A binder for this beta-lactamase from Campylobacter concisus faced a chemically mixed surface. The largely helical site set acidic and basic side chains among tyrosines and leucines, so a partner had to cover greasy patches while satisfying the charged groups beside them.

The target sequence: MLQPSELVSRAKEYEKASKLYFKACKLDFADACNNLASLYDDALGVEKDDEVAFRYYNKACRLDSASGCKHLAYFYYHGIGTKKDKKLSKKELNKACKLGLKEACEIVRDFH

The starting design, a nanobody of 112 residues: EVQLVESGGGLVQAGGSLRLSCVASGIIGRNGERAWYRQPPGNERDWVATIFRDWTSYADSVKGRFTVSRDNAKNTLYLQMNSLEPEDTATYYCWDQFLQIWGQGTLVTVSS

Modelled complex:
Amino acid sequence: MLQPSELVSRAKEYEKASKLYFKACKLDFADACNNLASLYDDALGVEKDDEVAFRYYNKACRLDSASGCKHLAYFYYHGIGTKKDKKLSKKELNKACKLGLKEACEIVRDFH
Amino acid sequence: EVQLVESGGGLVQAGGSLRLSCVASGIIGRNGERAWYRQPPGNERDWVATIFRDWTSYADSVKGRFTVSRDNAKNTLYLQMNSLEPEDTATYYCWDQFLQIWGQGTLVTVSS
């Protein structure tokens, strides 16, 4: 288990990463948008915000991040940060599969 | 620095079972993708299973025999391996998608 000083140091590292990912996402780097969304999704260095996470996962998916599309699909499936929409969930998961994410293809195969 | 440490490998007879663990040392996201890969002797690293929140996916070769799960309170990823076959012999690796880091691996040997 980490000591309190190590926990504070790790939180500062995530906060710095969020600022860098924000700048890179504004420059349309898909992985940065995906990583920024993940920080808001998991409250790493920023306060948890599902609506912000949804917007950045959506941008990542528009920029052809397979991981971004998979996360976006999950958010649509459960209505996290957006209205629940299983049709859009399947559509975005299909995109992740076509972008090469094998596990997304498996989930689409059993989609219900 | 976050590290992933696998354990639970060993020698087991065909038909047997093993449970692998992967412990994350540090602050790591709870909602991100974690995966198991394996590298058979003299071969490339192959995808085995992925867990992403409550979605799980498996390679065709392990479906029905392996189960991936996660305990977020312990920062631990598990792989329950049942009905083991000699072809399952490999070094098993844990992977975190967000940090893009690998564990050092745990060797599983399945004897006939």

Structures and outcomes here were all computed, with each effect taken from a model's rating of the predicted interface and none from experiment. Residues are numbered sequentially along each chain, without an antibody scheme. Each step made one or more replacements in the nanobody and was compared with the incumbent, the best design up to that point.

At the outset, the binder's CDR1 loop reached from the target's Leu7 and Tyr14 to its Asp41 and Asp42. CDR2 lay against the target's Lys70, His71 and Tyr74 and extended toward Ile107, while CDR3 met its Asn35 and Leu39. Framework residues faced the target's Glu103 and Glu106.

The first step, F52Y in CDR2, was predicted to improve binding. Tyrosine packed against the target's Lys70, His71 and Tyr74 just as phenylalanine had. Its hydroxyl might suit these polar surroundings, but it formed no hydrogen bond in this model, so the contacts did not explain the gain. The Tyr52 design became the incumbent.

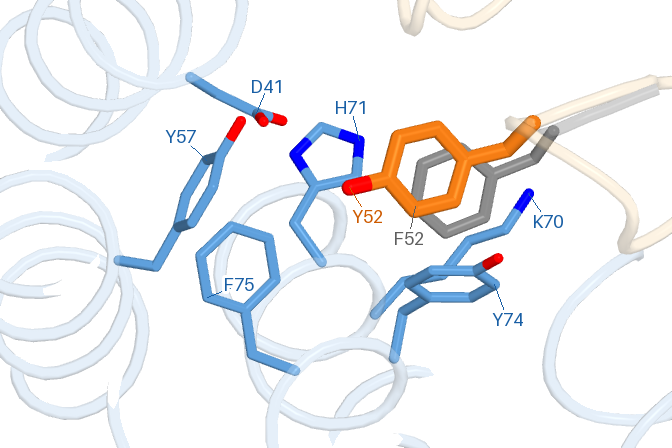
F52Y, with the old side chain in gray, the new one in orange and target residues in blue, including Lys70, His71 and Tyr74. In every panel, a dashed line is a polar contact in that particular model; only those that persist from model to model count as bonds in the text.

With Y52H, predicted affinity fell. Histidine hydrogen-bonded to the target's Asp41 and still touched His71 and Tyr74, but lost Lys70. The binder's Asn31 also lost side-chain hydrogen bonds to the target's Asp41 and Asp42. The smaller, more polar ring probably filled this space less well than tyrosine, which was retained.

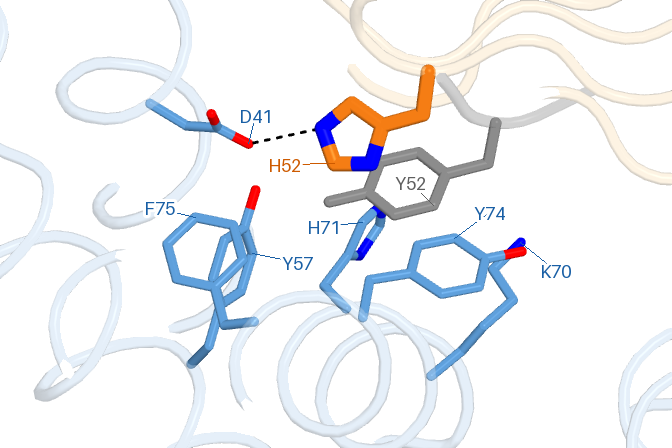
Y52H, shown with the target's Asp41, Lys70, His71 and Tyr74.

The combination Y52F+S57G+F98R was expected to be a weaker binder. In CDR2, Gly57 only grazed the target where serine had packed against Glu103, Glu106 and Ile107. In CDR3, Arg98 gave up phenylalanine's contacts with the target's Asn35 and Leu39, forming a salt bridge to Asp42 and a hydrogen bond to Ser38. The set also undid the earlier gain at position 52, so the loss could not be assigned to one replacement. It was discarded.

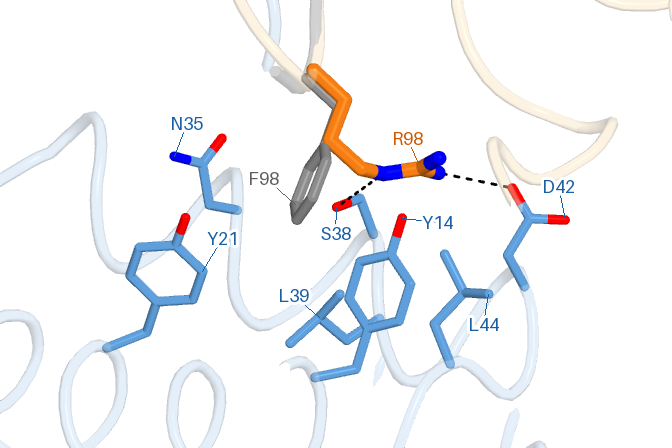
F98R, shown with the target's Asn35, Ser38, Leu39, Asp42 and Leu44.

G29D, in CDR1, left predicted affinity about the same. Glycine had only brushed the target's Asp42 and Leu44, and aspartate found no lasting partner. The binder's Ile27 lost some packing while its Gly26 gained a backbone hydrogen bond to the target's Arg10, changes that may have offset each other. The incumbent kept its glycine.

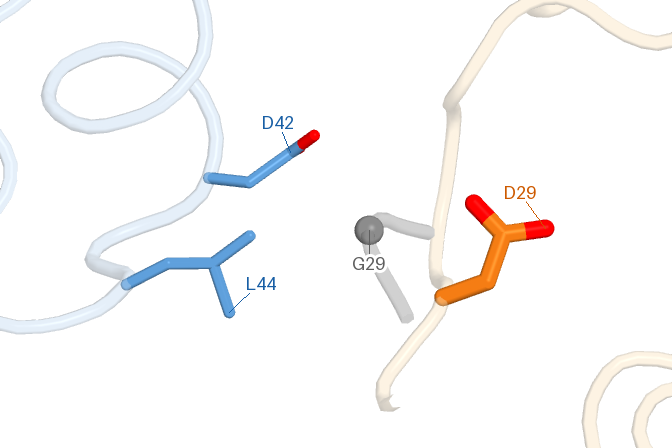
G29D, shown with the target's Asp42 and Leu44.

Next, I27F+R30N+W55I was predicted to impair binding. In CDR1, Phe27 traded isoleucine's packing on the target's Arg10 and Tyr14 for Leu44, while Asn30 preserved arginine's backbone hydrogen bond to Asp42. The greatest change was in CDR2, where Trp55 had covered the target's Ala73, Tyr74, Tyr77, Leu93 and Ile107, and isoleucine reached only His78. That lost surface was a plausible cause, though not an isolated one. None of these replacements was kept.

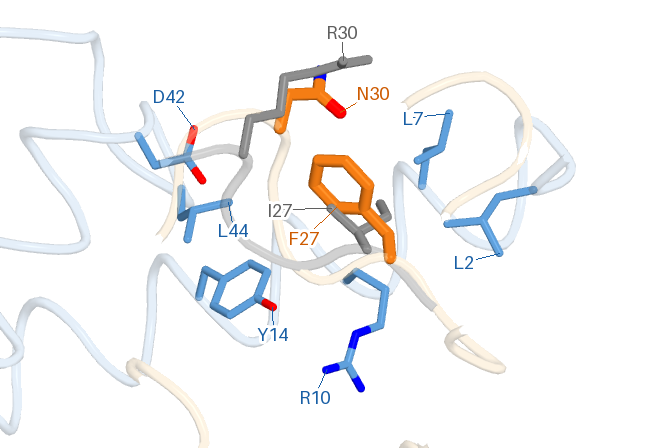
I27F and R30N, shown with the target's Leu7, Arg10, Tyr14, Asp42 and Leu44.

I27Y+N31K+R53Y made little difference to predicted binding. Tyr27 packed on the target's Tyr14 and Leu44 but lost isoleucine's other contacts. Lys31 formed a salt bridge with the target's Asp41, while Tyr53 exchanged arginine's salt bridge to that residue for a hydrogen bond and packing. In effect, a positive charge moved from CDR2 to CDR1, still near the target's like-charged Lys48. Gains and losses may have cancelled, and the incumbent stood.

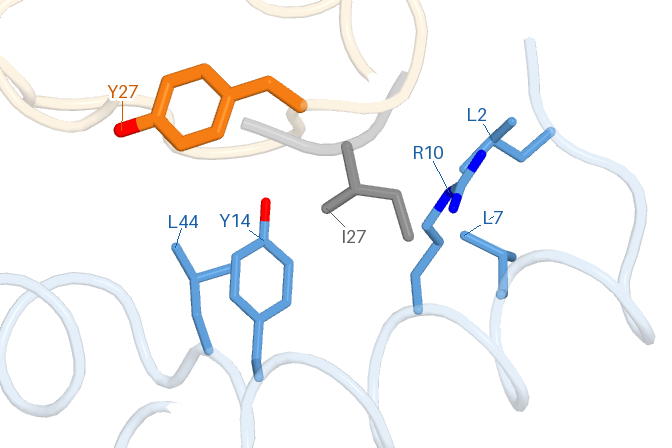
I27Y, shown with the target's Leu2, Leu7, Arg10, Tyr14 and Leu44.

F98L was expected to enhance affinity. Leucine kept phenylalanine's packing on the target's Asn35 and Leu39 and dropped the contact with Ser38. Elsewhere, the binder's Tyr52 gained a hydrogen bond to the target's Asp41 as Asn31 lost one, and it no longer packed on Lys70. A smaller nonpolar side chain may have let the loops settle more comfortably. Leu98 joined Tyr52 in the new incumbent.

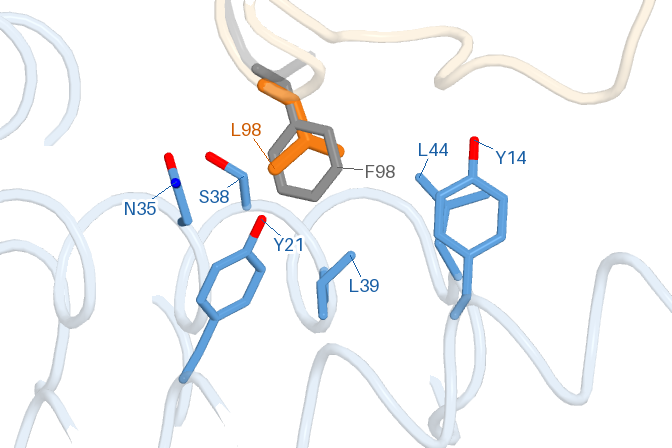
F98L, shown with the target's Asn35, Ser38 and Leu39.

Predicted affinity held steady with D54T in CDR2. Aspartate had packed against the target's Tyr74 and hydrogen-bonded to it, and threonine bonded to the same residue through both side chain and backbone. The negative charge thus seemed dispensable when another polar group took its place. The incumbent was unchanged.

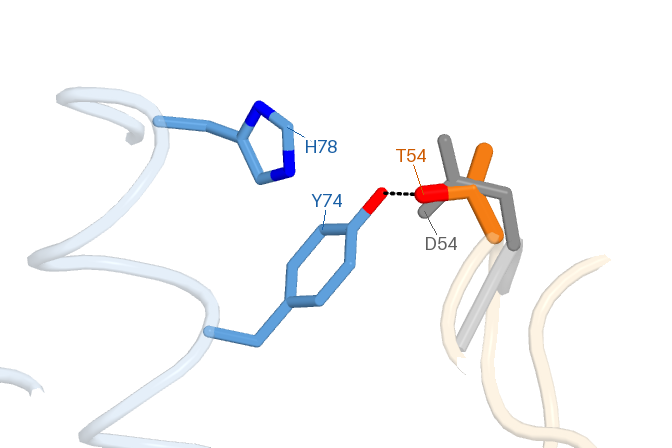
D54T, shown with the target's Tyr74 and His78.

G29I was expected to reduce affinity. Like glycine, isoleucine scarcely met the target's Asp42 and Leu44, while the binder's Ile27 lost its packing on the target's Leu7 and its backbone hydrogen bond to Tyr14. Since aspartate had been tolerated, glycine itself was evidently not required. A bulky side chain branching next to the backbone may have distorted the loop, and Gly29 stayed.

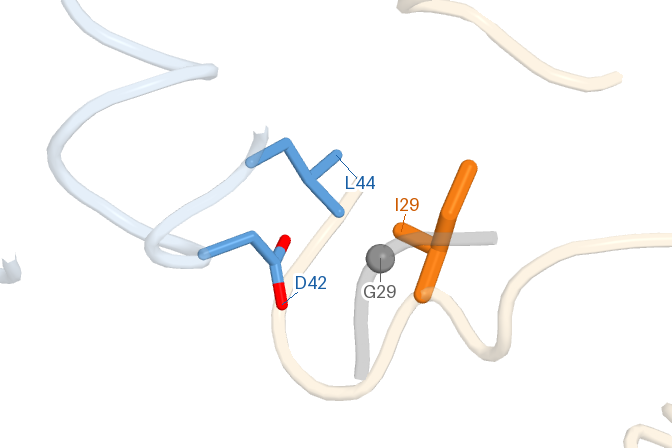
G29I, shown with the target's Asp42 and Leu44.

Q97S, in CDR3, had no appreciable effect on predicted binding. Glutamine had hydrogen-bonded to the target's Asn35, whereas the shorter serine made no persistent contact. That bond apparently contributed little, as often happens when water can satisfy the same groups. Serine was not adopted.

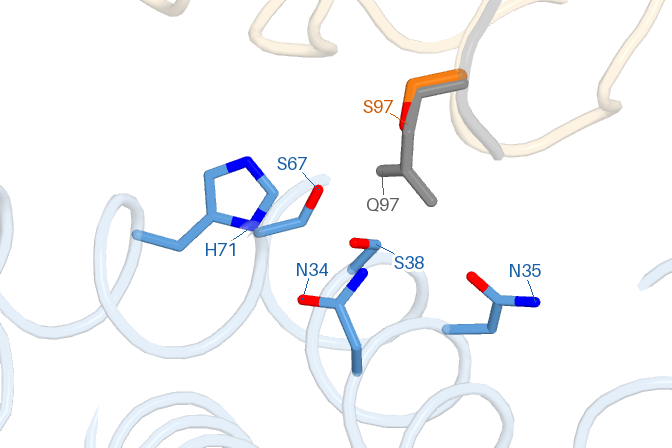
Q97S, shown with the target's Asn34, Asn35 and Ser67.

N31Y was expected to bind about as well as the incumbent, which remained in place. Tyrosine lost asparagine's side-chain hydrogen bond to the target's Asp42, but packed against both Asp41 and Asp42 and kept the backbone bond to the latter. A backbone interaction can survive a change of side chain, which may explain the tolerance.

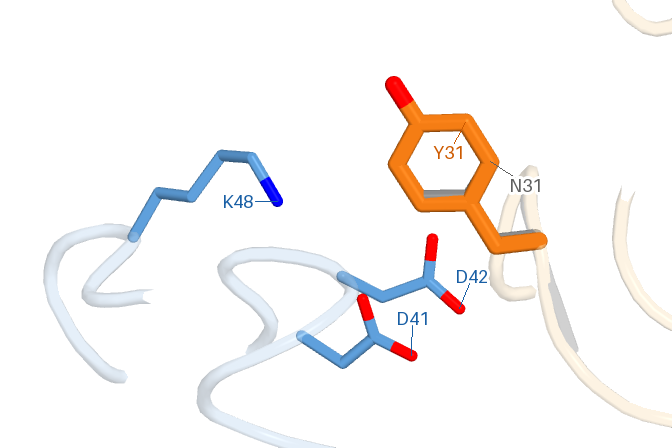
N31Y, shown with the target's Asp41, Asp42 and Lys48.

L98R was predicted to impair binding. As in the earlier combination, arginine left the target's Asn35 and Leu39, packing on Ser38 and Leu44 and pairing with Asp42. Tested alone, it suggested that this salt bridge could not repay the lost packing and the cost of stripping water from charged groups. Leucine was retained.

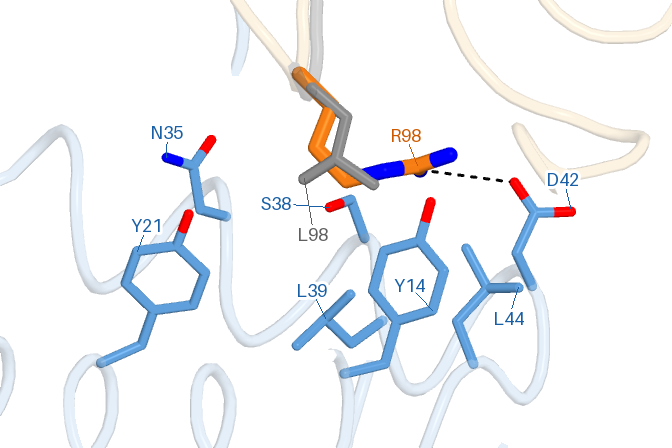
L98R, shown with the target's Asn35, Ser38, Leu39, Asp42 and Leu44.

For R30S+N31F+L98F, predicted affinity fell. Ser30 and Phe31 both kept their backbone hydrogen bonds to the target's Asp42, although phenylalanine could not supply asparagine's side-chain bond. Phe98 touched the target's Tyr21 and Ser38 as well as Asn35 and Leu39, while the binder's Tyr52 lost its bond to Asp41. The result agreed with the earlier preference for leucine, but the CDR1 replacements could also have contributed. The set was dropped.

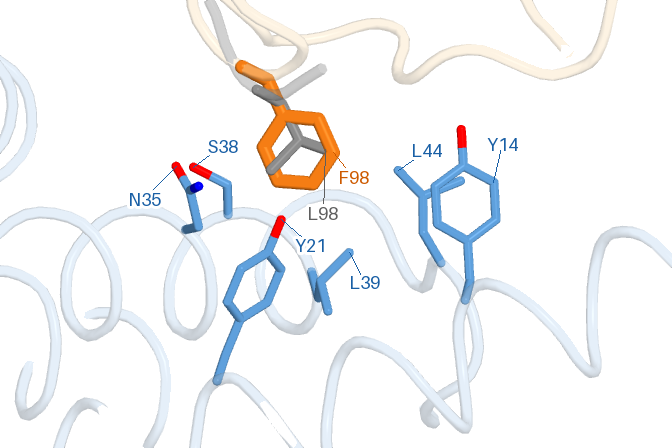
L98F, shown with the target's Tyr21, Asn35, Ser38 and Leu39.

E33D+D54T+Q97K was expected to be a stronger binder. In CDR1, Asp33 kept glutamate's salt bridge with the target's Lys70 and hydrogen bond to His71, and added packing on His71, though it remained near the like-charged Glu103. Thr54 again bonded to the target's Tyr74. Lys97 lost glutamine's bond to the target's Asn35 and only skimmed Asn34 and Ser67. A closer fit by the shorter acid was one possible explanation, but only D54T had been tested alone, with a neutral result, so no single replacement could be credited. All three entered the new incumbent.

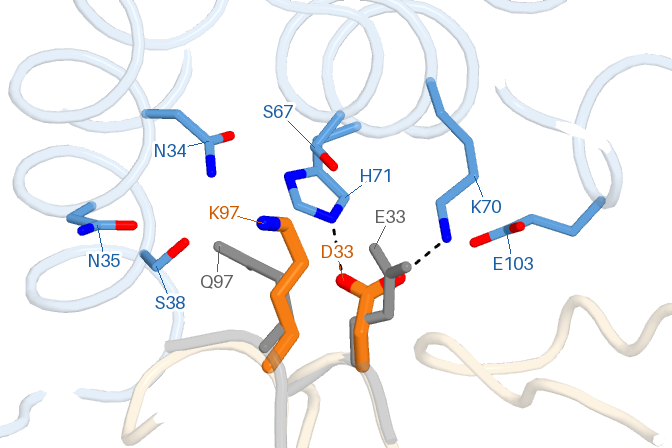
E33D and Q97K, shown with the target's Asn34, Asn35, Ser67, Lys70, His71 and Glu103.

S57R was expected to reduce affinity. Arginine packed on the target's Glu103, Glu106 and Ile107 as serine had, yet formed no salt bridge with either acid. In the framework, Trp47 lost its packing on the target's Lys102 and Glu103, and Asp60 lost its salt bridge to Arg109. The long side chain may have pushed this edge of the interface apart, and serine stayed.

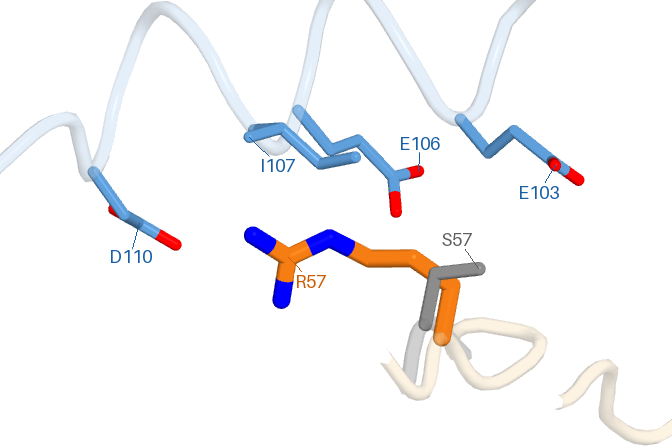
S57R, shown with the target's Glu103, Glu106, Ile107 and Asp110.

With I27V, predicted affinity barely moved. Valine no longer reached the target's Leu7, but preserved the packing on Arg10 and Tyr14 and the backbone hydrogen bond to Tyr14. The extra carbon of isoleucine seemed to add little, and the incumbent was left as it was.

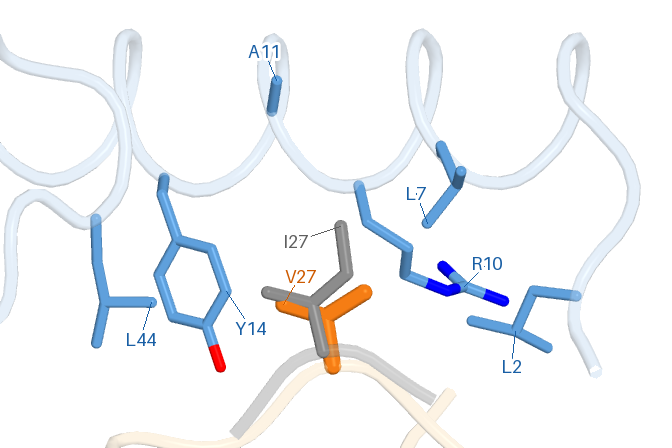
I27V, shown with the target's Leu7, Arg10 and Tyr14.

W55A was predicted to impair binding. Tryptophan had spanned the target's Lys70, Ala73, Tyr74, Tyr77, Leu93 and Ile107, of which alanine retained only Tyr74. New polar contacts from the binder's Thr50 and Arg53 did not make up the difference. Together with the earlier combination containing isoleucine, this suggested that the patch needed a broad ring to cover it. Trp55 was kept.

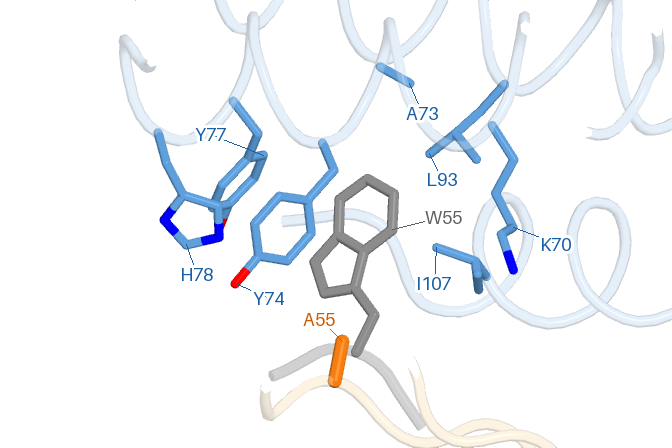
W55A, shown with the target's Ala73, Tyr74, Tyr77, Leu93 and Ile107.

The best design overall carried E33D+F52Y+D54T+Q97K+F98L. It was predicted to bind far better than the starting nanobody, and its interface was modelled with confidence.

Its sequence: EVQLVESGGGLVQAGGSLRLSCVASGIIGRNGDRAWYRQPPGNERDWVATIYRTWTSYADSVKGRFTVSRDNAKNTLYLQMNSLEPEDTATYYCWDKLLQIWGQGTLVTVSS

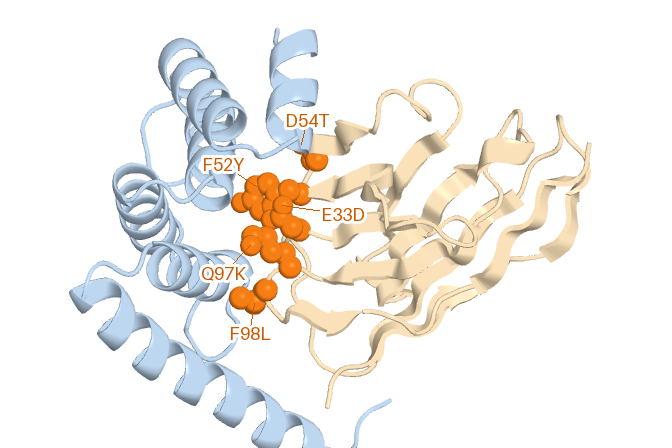
The whole final complex, with the target in pale blue, the binder in pale orange and the side chains that differ from the start as orange spheres.

For this target, the predictions favored an interface built on CDR2 aromatics: tryptophan at binder position 55 over the target's Tyr74, Tyr77, Leu93 and Ile107, and tyrosine at 52 beside Lys70, His71 and Asp41. They preferred leucine at 98, near the target's Asn35, to phenylalanine or arginine, and serine at 57 to arginine. Isoleucine or valine served at 27, against the target's Arg10 and Tyr14. The best design also paired an acid at 33 with the target's Lys70 and held its Asp42 through the CDR1 backbone, while binder positions 31, 54 and 97 tolerated the single replacements tried. The predictions argued against shrinking the rings at 52 and 55, placing a branched hydrophobic residue at 29, or introducing arginine at 57 or 98 merely because acidic target residues lay nearby.